The target was an HTH cro/C1-type domain-containing protein from Comamonadaceae.

Target sequence: MKAAEWIDKVKAARGWETDYKVAKELGITRNAISNFRGGRSQTMDEGTALKVAHALGIEPAGIIIDQVAERSKDEGLRTALHKAAAGLGLYIM

Starting antibody Fv, with heavy (HC) and light (LC) chains each numbered sequentially: VH: QVQLVQSGAEVKKPGASVKVSCKASGYTFTFYIIHWVRQAPGQGLEWMGETDMITGLTTYNEKFKGKATMTRDTSTSTAYMELSSLRSEDTAVYYCTIYDYKRRALAYWGQGTLVTVSS VL: DIVMTQTPLSLSVTPGQPASISCRSSQSLDDPVIGGGVEWYLQKPGQSPKLLIYKVSNRDSGVPDRFSGSGSGTDFTLKISRVEAEDVGVYYCFQGQVGPPTFGQGTKLEIK

Structure prediction before any mutation:
Amino acid sequence: MKAAEWIDKVKAARGWETDYKVAKELGITRNAISNFRGGRSQTMDEGTALKVAHALGIEPAGIIIDQVAERSKDEGLRTALHKAAAGLGLYIM
Amino acid sequence: QVQLVQSGAEVKKPGASVKVSCKASGYTFTFYIIHWVRQAPGQGLEWMGETDMITGLTTYNEKFKGKATMTRDTSTSTAYMELSSLRSEDTAVYYCTIYDYKRRALAYWGQGTLVTVSS
Amino acid sequence: DIVMTQTPLSLSVTPGQPASISCRSSQSLDDPVIGGGVEWYLQKPGQSPKLLIYKVSNRDSGVPDRFSGSGSGTDFTLKISRVEAEDVGVYYCFQGQVGPPTFGQGTKLEIK
């Protein structure tokens, strides 16, 4: 799942109505979120992924593995990593 | 066996501060969050805030911003909550509890710390 | 904030009889990615709260099978098929899915 989609999940889950509020509560910059939405950064680093996992109450390893899968160019590896993330309780539609 | 052991009961005067500790032991999970929950005498449970024990990320209930300060020490697996400018309405039992990512629930609870604020 | 409304606030039950506690959230807790819904906690007299049910319907370890949870959307239920004396205490529903996390008011269960 793309970083911007994860940010949208955080907004919905926490009732944080704006990207500004998300940035403030997660302790990340508004520019980081802007880069996610503009596609300049398609995935979160591990520090951001841990903060998103905390805000969503989902296993941090699952998000980290999902983000590694998102960066993978190998379809077989991507599929295996998404399966591993699902095994940690991460459900992506 | 997972245990949360909280610091002992405190009696404070209005205007003072108190720092409650919560030491976690015996758990096997790498990631967890400590939540703080209060219960005023004869009342229900009220969520106060949470601290991620790896990142230190802390989220407060807006009601307790400025009143409560939540911190942790990863080397001792201990969470802390400090209450400032104590008033009589801060008299309550304060619980720490572990959010377990597997259950996605508050799976383990400390014994509670009674803080009494009286003049 | 999501309000969790429990009904009834008090129950008096003859041992061996069923009990049912309702919890209604002020907005839907359905989420196809996050899921989870509600948890149920029991606080026995003089004790800390203990987890009974997580993710709407899963019993925690050591919870007797006479306890069951169900529901979706805004409506959730805890049922006890046959109440025993050890079941006395205050039952809380809880949601941690939408911030801030919130408890219901509690339902006190007593034996007649």

All structures and binding effects described here were predicted by computation, and none is an experimental result.

## Trial 1

HC D52H with LC G99H was predicted to bind much better than the starting design. In CDR-H2, HC H52 kept the aspartate's hydrogen bond and packing with target H54. In CDR-L3, LC H99 kept the backbone hydrogen bond to target A13 and added packing on target R14, which glycine had no side chain to provide. Elsewhere, HC R104 gained contact with target I58 and LC V33 with target M1, while HC E50 lost its hydrogen bond to target H54 and HC L57 left target L26 and K51. The added packing may have helped, though neither replacement was tested alone. The pair became the running best.

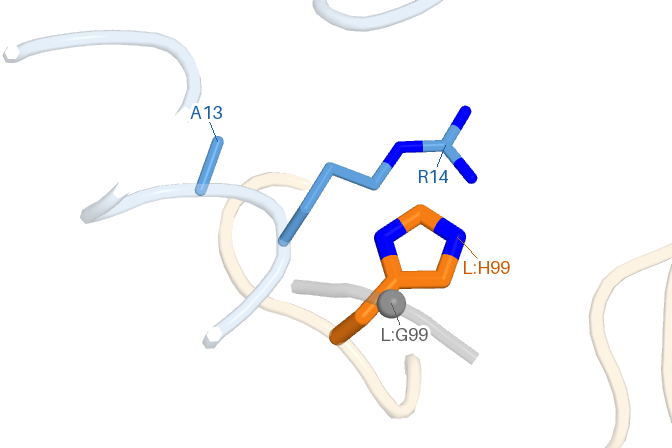
LC G99H beside target A13 and R14, with the old side chain in gray, the new in orange and target residues in blue. Each close-up shows one of several predicted models, with close polar atoms joined by dashes; the description keeps to bonds found in a majority of the models.

## Trial 2

Combining HC E50Q and LC V33P made predicted binding much worse, and no reliable complex was obtained. HC E50 had formed a salt bridge with target R14, which neutral glutamine cannot do. LC V33, in CDR-L1, had packed on target M1 and K9 and made a backbone hydrogen bond with target Y91. Proline lacks an amide hydrogen and constrains the backbone, so it may have disturbed that pairing.

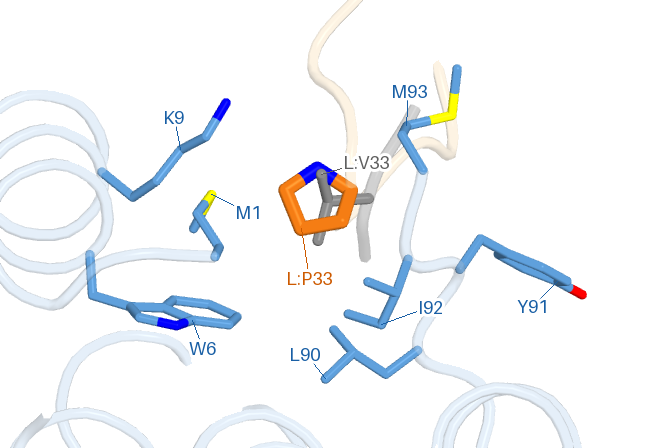
LC V33P with nearby target residues including M1, K9 and Y91.

## Trial 3

The variant with HC T59K and LC V33Y was also predicted to bind much worse, and could not be placed with confidence. HC T59, in CDR-H2, had hydrogen-bonded to target R14, so lysine plausibly brought like charges together. Tyrosine may have fitted poorly where the compact LC V33 had lain against target M1 and K9.

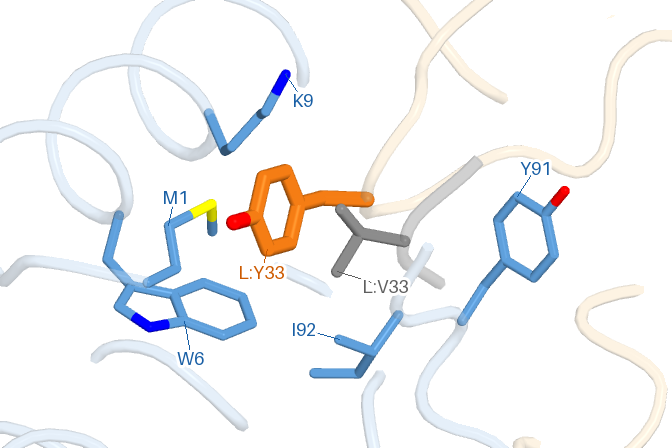
LC V33Y near target M1, W6, K9, Y91 and I92.

## Trial 4

With HC F31L and HC T55A, the design was predicted to bind better. Neither phenylalanine nor leucine at HC 31, in CDR-H1, held a stable contact with the target in this comparison. HC T55 had only grazed target H54, and alanine made no lasting contact. The contacts therefore did not explain the gain. Both replacements were carried into the running best.

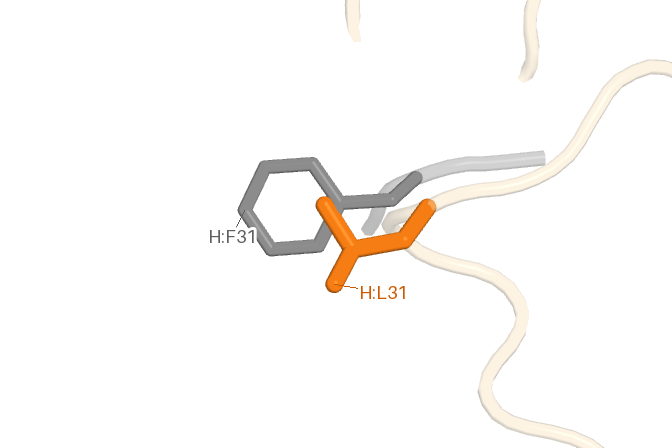
HC F31L, with no target residue close enough to be drawn.

## Trial 5

HC L57T and HC Y99R together were predicted to bind much worse. In CDR-H3, HC Y99 had packed on target G57 and hydrogen-bonded to its backbone, whereas arginine made no stable contact. HC T57, unlike the leucine, packed on target K24 and hydrogen-bonded to target E25. The binder shifted, bringing CDR-H2 to target K21 and E25 while losing the contacts of HC H52 with target H54, HC T59 with target R14 and HC Y101 with target G57. The new contacts apparently did not compensate.

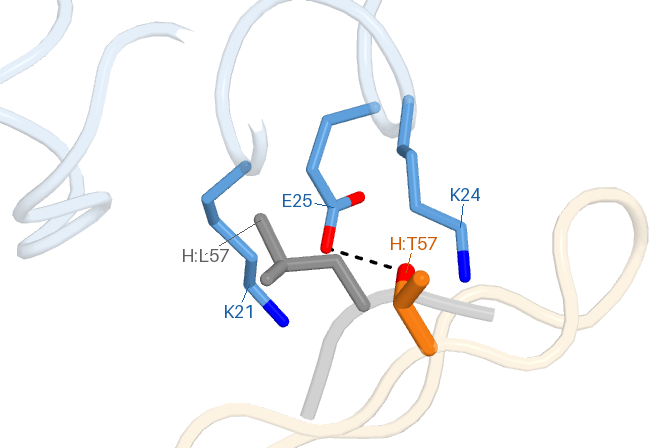
HC L57T near target K21, K24 and E25, with the old binder laid onto the new pose.

## Trial 6

Predicted binding was worse with HC H52S and HC Y99N. The two rings had packed on target H54 and G57, respectively, but their smaller successors hardly reached those residues, and the hydrogen bond to target G57 was lost. HC I33 gained packing on target H54, which seemingly did not make up for the lost contact.

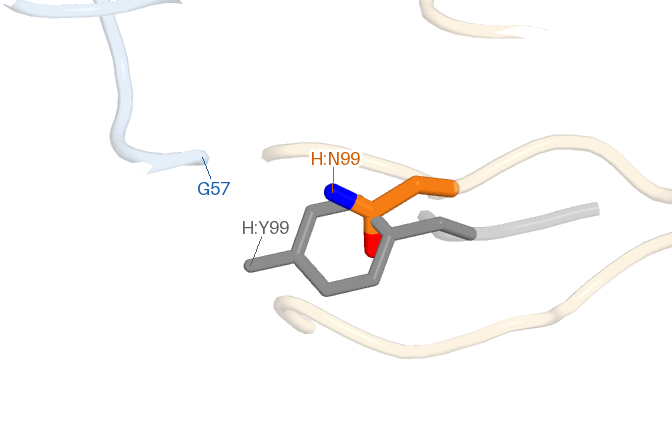
HC Y99N beside target G57.

## Trial 7

LC P32Q with LC V33K was predicted to bind much worse. Glutamine lost the proline's marginal contact with target Y91. Lysine packed on target Y91 but gave up the valine's backbone hydrogen bond to it and its packing on target M1, K9 and I92. HC R104 also left target I58. A long cationic side chain was probably ill suited to a largely nonpolar patch bordered by target K9.

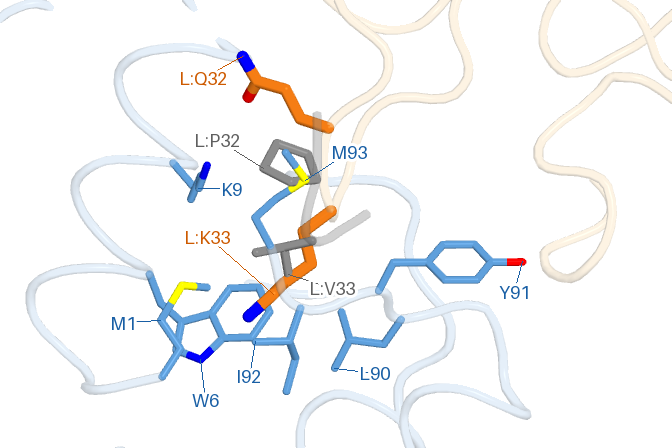
LC V33K and LC P32Q near target M1, K9, Y91 and I92.

## Trial 8

Although chemically mild, HC T59N and LC I34L gave a design predicted to bind much worse. HC N59 hydrogen-bonded to the backbone of target R14, the residue that threonine had also engaged, and LC L34 packed on target I58 as isoleucine had. LC H99, however, moved its backbone hydrogen bond from target A13 to A12 and gained packing on target G15, while HC Y101 left target E59. This altered register may have been the cost.

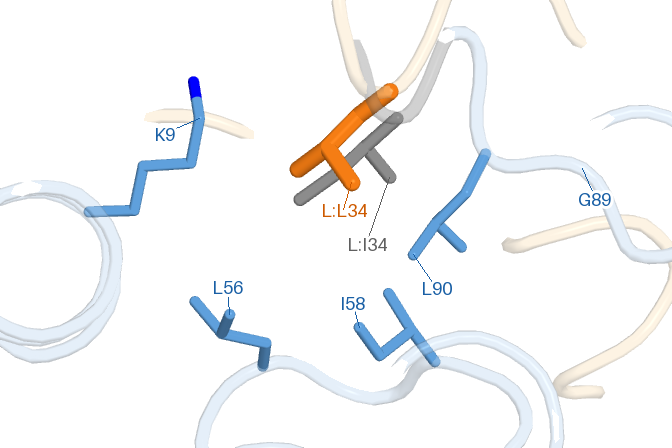
LC I34L among target K9, L56, I58, G89 and L90.

## Trial 9

The pairing of HC Y99D and LC D31N was predicted to bind much worse, with no dependable binding pose. LC D31, in CDR-L1, had formed a salt bridge with target K9, and asparagine removed the necessary charge. Aspartate at HC 99 was probably too short to replace the tyrosine against target G57. Either change could have been responsible.

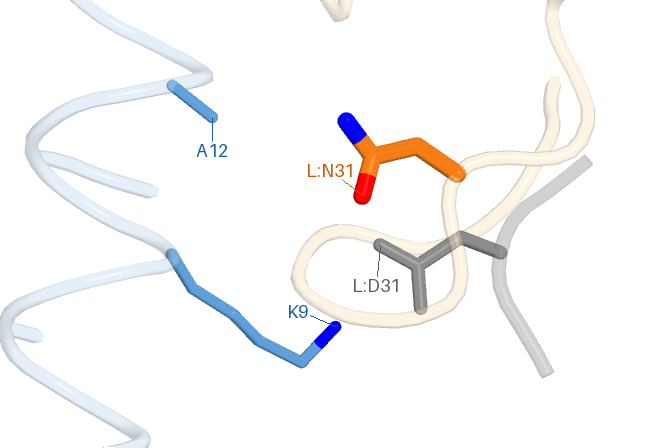
LC D31N near target K9 and A12, with the variant laid onto the earlier design's pose.

## Trial 10

HC R104N plus LC D31G likewise left predicted binding much worse and the pose uncertain. Glycine removed the carboxylate that had paired with target K9. In CDR-H3, asparagine shortened the side chain that had packed on target I58, a contact to which arginine's long aliphatic stem is suited.

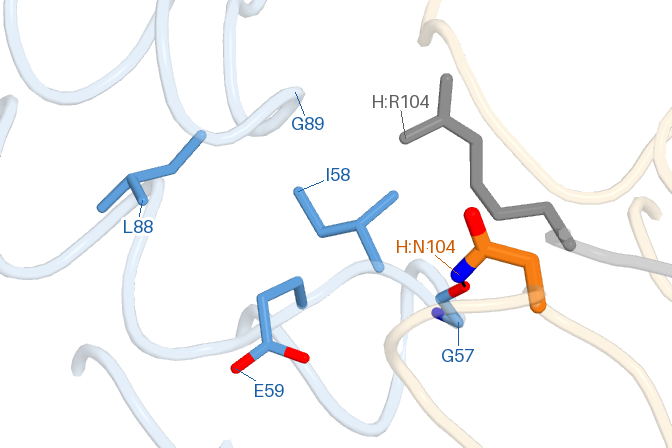
HC R104N near target G57, I58, E59, L88 and G89.

## Trial 11

A design carrying HC Y101T and HC R104T was predicted to bind much worse. HC Y101 had hydrogen-bonded to target H54 and packed on target G57, I58 and E59. Threonine kept the packing on the last two and hydrogen-bonded to target E59 instead, while HC T104 lost target I58. The pose shifted, and LC V33 gained target W6 but lost its backbone bond with target Y91. Shortening both CDR-H3 side chains may have removed support for the original orientation.

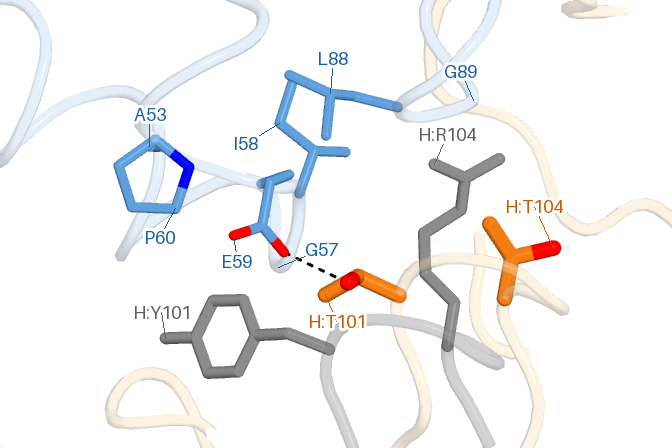
HC Y101T and HC R104T near target G57, I58, E59 and P60.

## Trial 12

Introducing HC T59F and HC Y99F made predicted binding much worse. HC F59 exchanged the hydrogen bond to target R14 for packing on target R14, W16 and E25. HC F99 still packed on target G57 but had no hydroxyl to bond to its backbone. HC H52 gained a hydrogen bond to target H54 and HC Y101 reached target P60, while HC R104 left target I58. The result suggested that extra packing was a poor substitute for one or both hydroxyls.

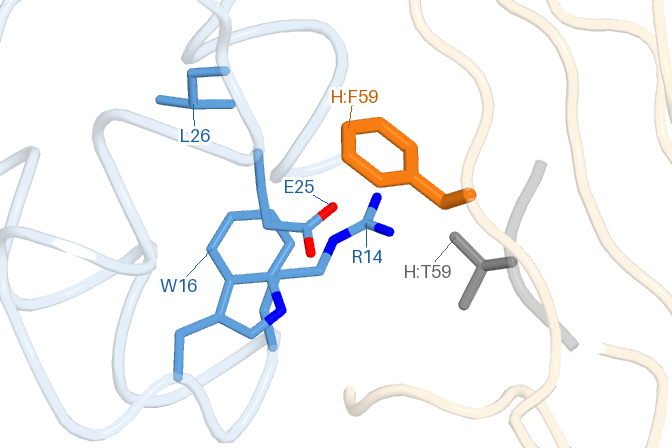
HC T59F beside target R14, W16, E25 and L26.

## Trial 13

HC Y101F with HC R104S was predicted to bind much worse. Phenylalanine retained the packing on target G57, I58 and E59 and extended it to target P60, but could not hydrogen-bond to target H54. Serine lost the arginine's packing on target I58 and only brushed target G57. The two losses could not be separated.

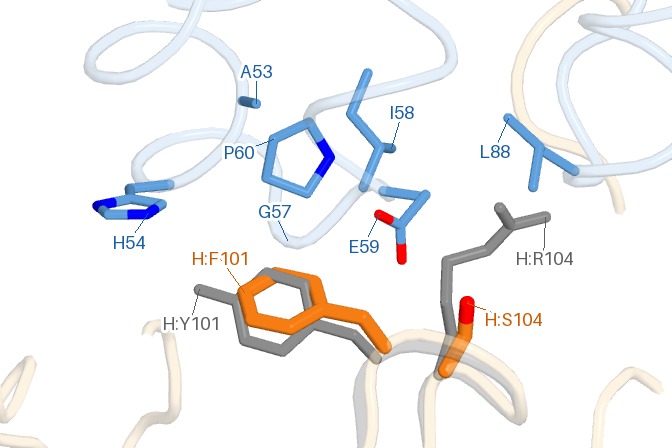
HC Y101F and HC R104S near target H54, G57, I58, E59 and P60.

## Trial 14

For HC E50I and LC P32G, predicted binding was much worse and no pose could be trusted. Isoleucine put a nonpolar group where glutamate had paired with target R14, removing the same charge as in trial 2. LC P32 had made little contact with target Y91, but glycine may have loosened CDR-L1.

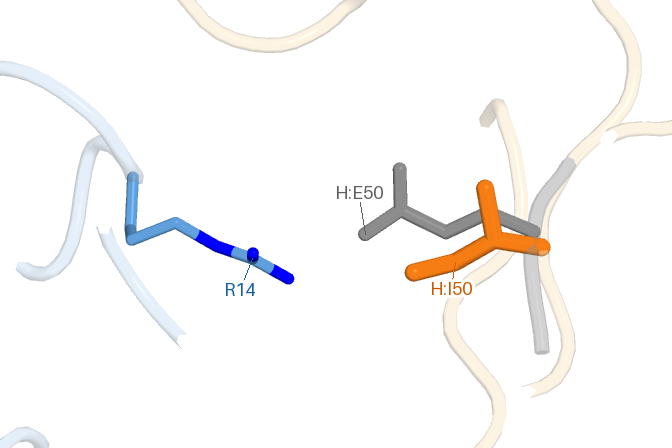
HC E50I beside target R14, with the variant laid onto the earlier design's pose.

## Trial 15

The combination of HC Y99P and LC V33I was predicted to bind much worse. LC I33 preserved the valine's packing on target M1, K9 and I92 and its backbone bond with target Y91, and LC I34 gained target L90. HC P99 lost both the packing and the hydrogen bond at target G57, making it the likelier cause.

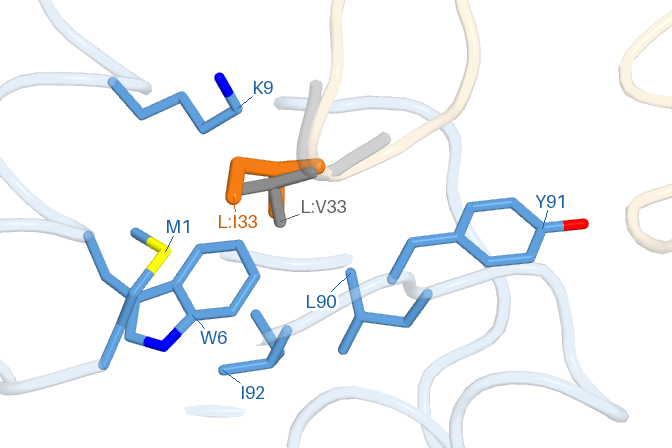
LC V33I near target M1, K9, L90, Y91 and I92.

## Trial 16

HC G56S with LC D31E was predicted to bind better. LC E31 kept the salt bridge with target K9, and its extra methylene may have allowed a more favorable geometry. Neither glycine nor serine at HC 56, in CDR-H2, made a stable target contact, so the contacts did not show which replacement helped. This variant became the running best.

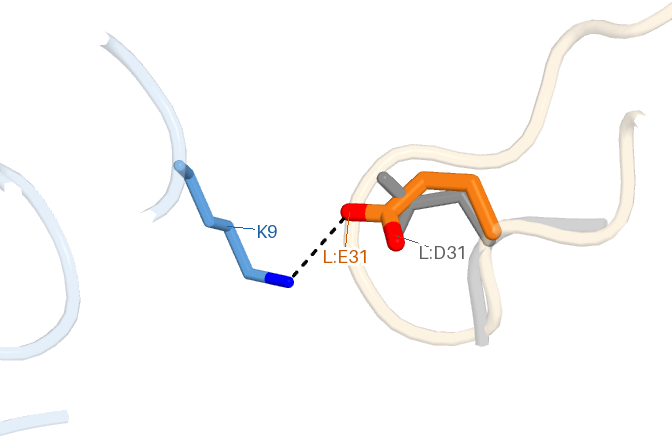
LC D31E beside target K9.

## Trial 17

With HC E50I and HC Y101I, the design was predicted to bind much worse and gave no reliable complex. The first replacement again removed the charge facing target R14. The second removed the hydroxyl bonded to target H54 and the ring that had lain along target G57, I58 and E59. Isoleucine could supply neither polar interaction.

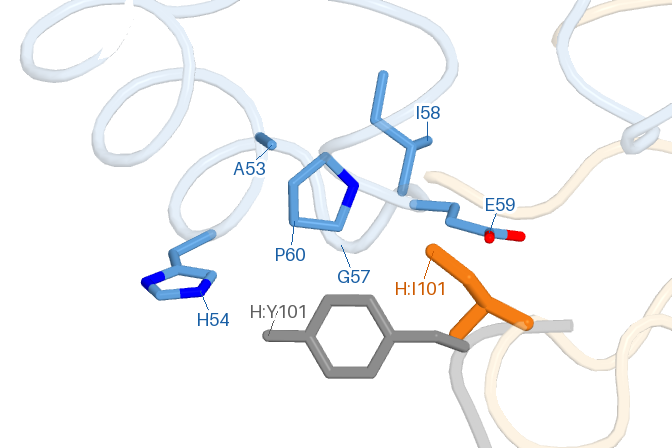
HC Y101I near target H54, G57, I58 and E59.

## Trial 18

LC V33G and LC I34L were together predicted to bind much worse, and the binder could not be confidently positioned. Glycine removed the side chain that had packed on target M1 and K9, and its flexibility may have weakened the backbone pairing with target Y91. LC I34 had packed on target K9 and L56, and the differently branched leucine may have fitted less well.

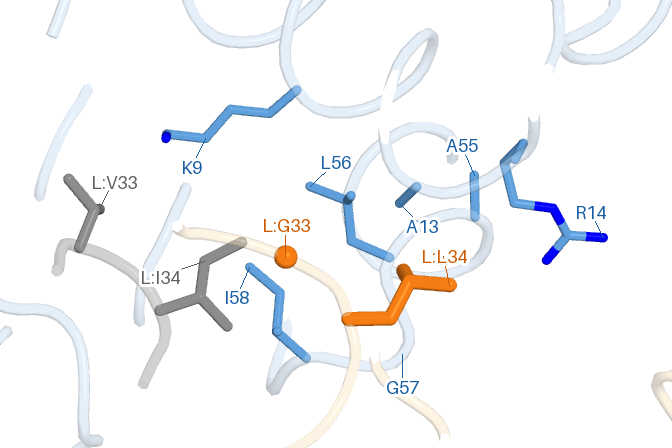
LC I34L and LC V33G near target K9, L56 and I58, with the variant laid onto the earlier design's pose.

## Final design and target preferences

The best design overall came from trial 16 and carried HC F31L, D52H, T55A and G56S with LC D31E and G99H. It was predicted to bind much better than the starting design, with a confidently modelled interface.

Final sequence: VH: QVQLVQSGAEVKKPGASVKVSCKASGYTFTLYIIHWVRQAPGQGLEWMGETHMIASLTTYNEKFKGKATMTRDTSTSTAYMELSSLRSEDTAVYYCTIYDYKRRALAYWGQGTLVTVSS VL: DIVMTQTPLSLSVTPGQPASISCRSSQSLDEPVIGGGVEWYLQKPGQSPKLLIYKVSNRDSGVPDRFSGSGSGTDFTLKISRVEAEDVGVYYCFQGQVHPPTFGQGTKLEIK

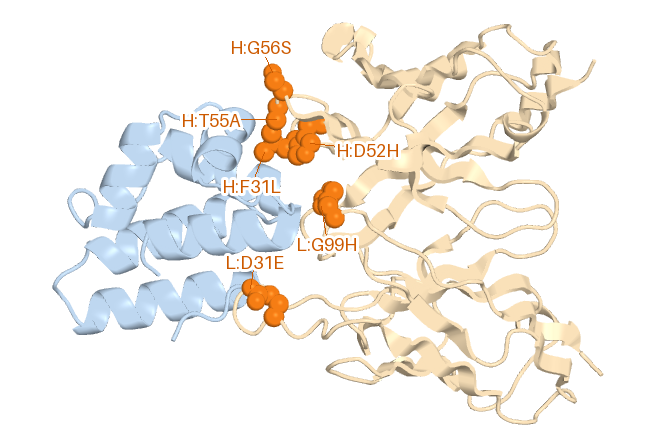
The final complex, with the target in pale blue, the binder in pale orange and side chains that differ from the start as orange spheres.

Because replacements came in pairs, preferences at single positions remained inferences. The predictions favored acidic partners for the target's basic residues: glutamate at HC 50 for target R14, and glutamate or aspartate at LC 31 for target K9. Target R14 also took a hydrogen bond from the small HC T59 and packing from LC H99, whose backbone paired with target A13.

Around target H54 and the G57 to E59 loop, the predictions favored rings with polar groups. HC H52 packed on target H54, while tyrosines at HC 99 and 101 combined packing with hydrogen bonds to the target G57 backbone and target H54, respectively. The long HC R104 lay on target I58 and bonded to the backbone of target G89. In the final model, HC L31 packed on target H54 and P60, and HC A55 on target H54. In CDR-L1, beta-branched nonpolar residues were favored, with LC V33 against target M1, K9 and the Y91 backbone, and LC I34 against target K9 and L56.

The predictions argued against neutralizing either acidic partner, shortening the CDR-H3 side chains or removing their hydroxyls, enlarging HC 59, and placing glycine, proline, lysine or tyrosine at LC 33.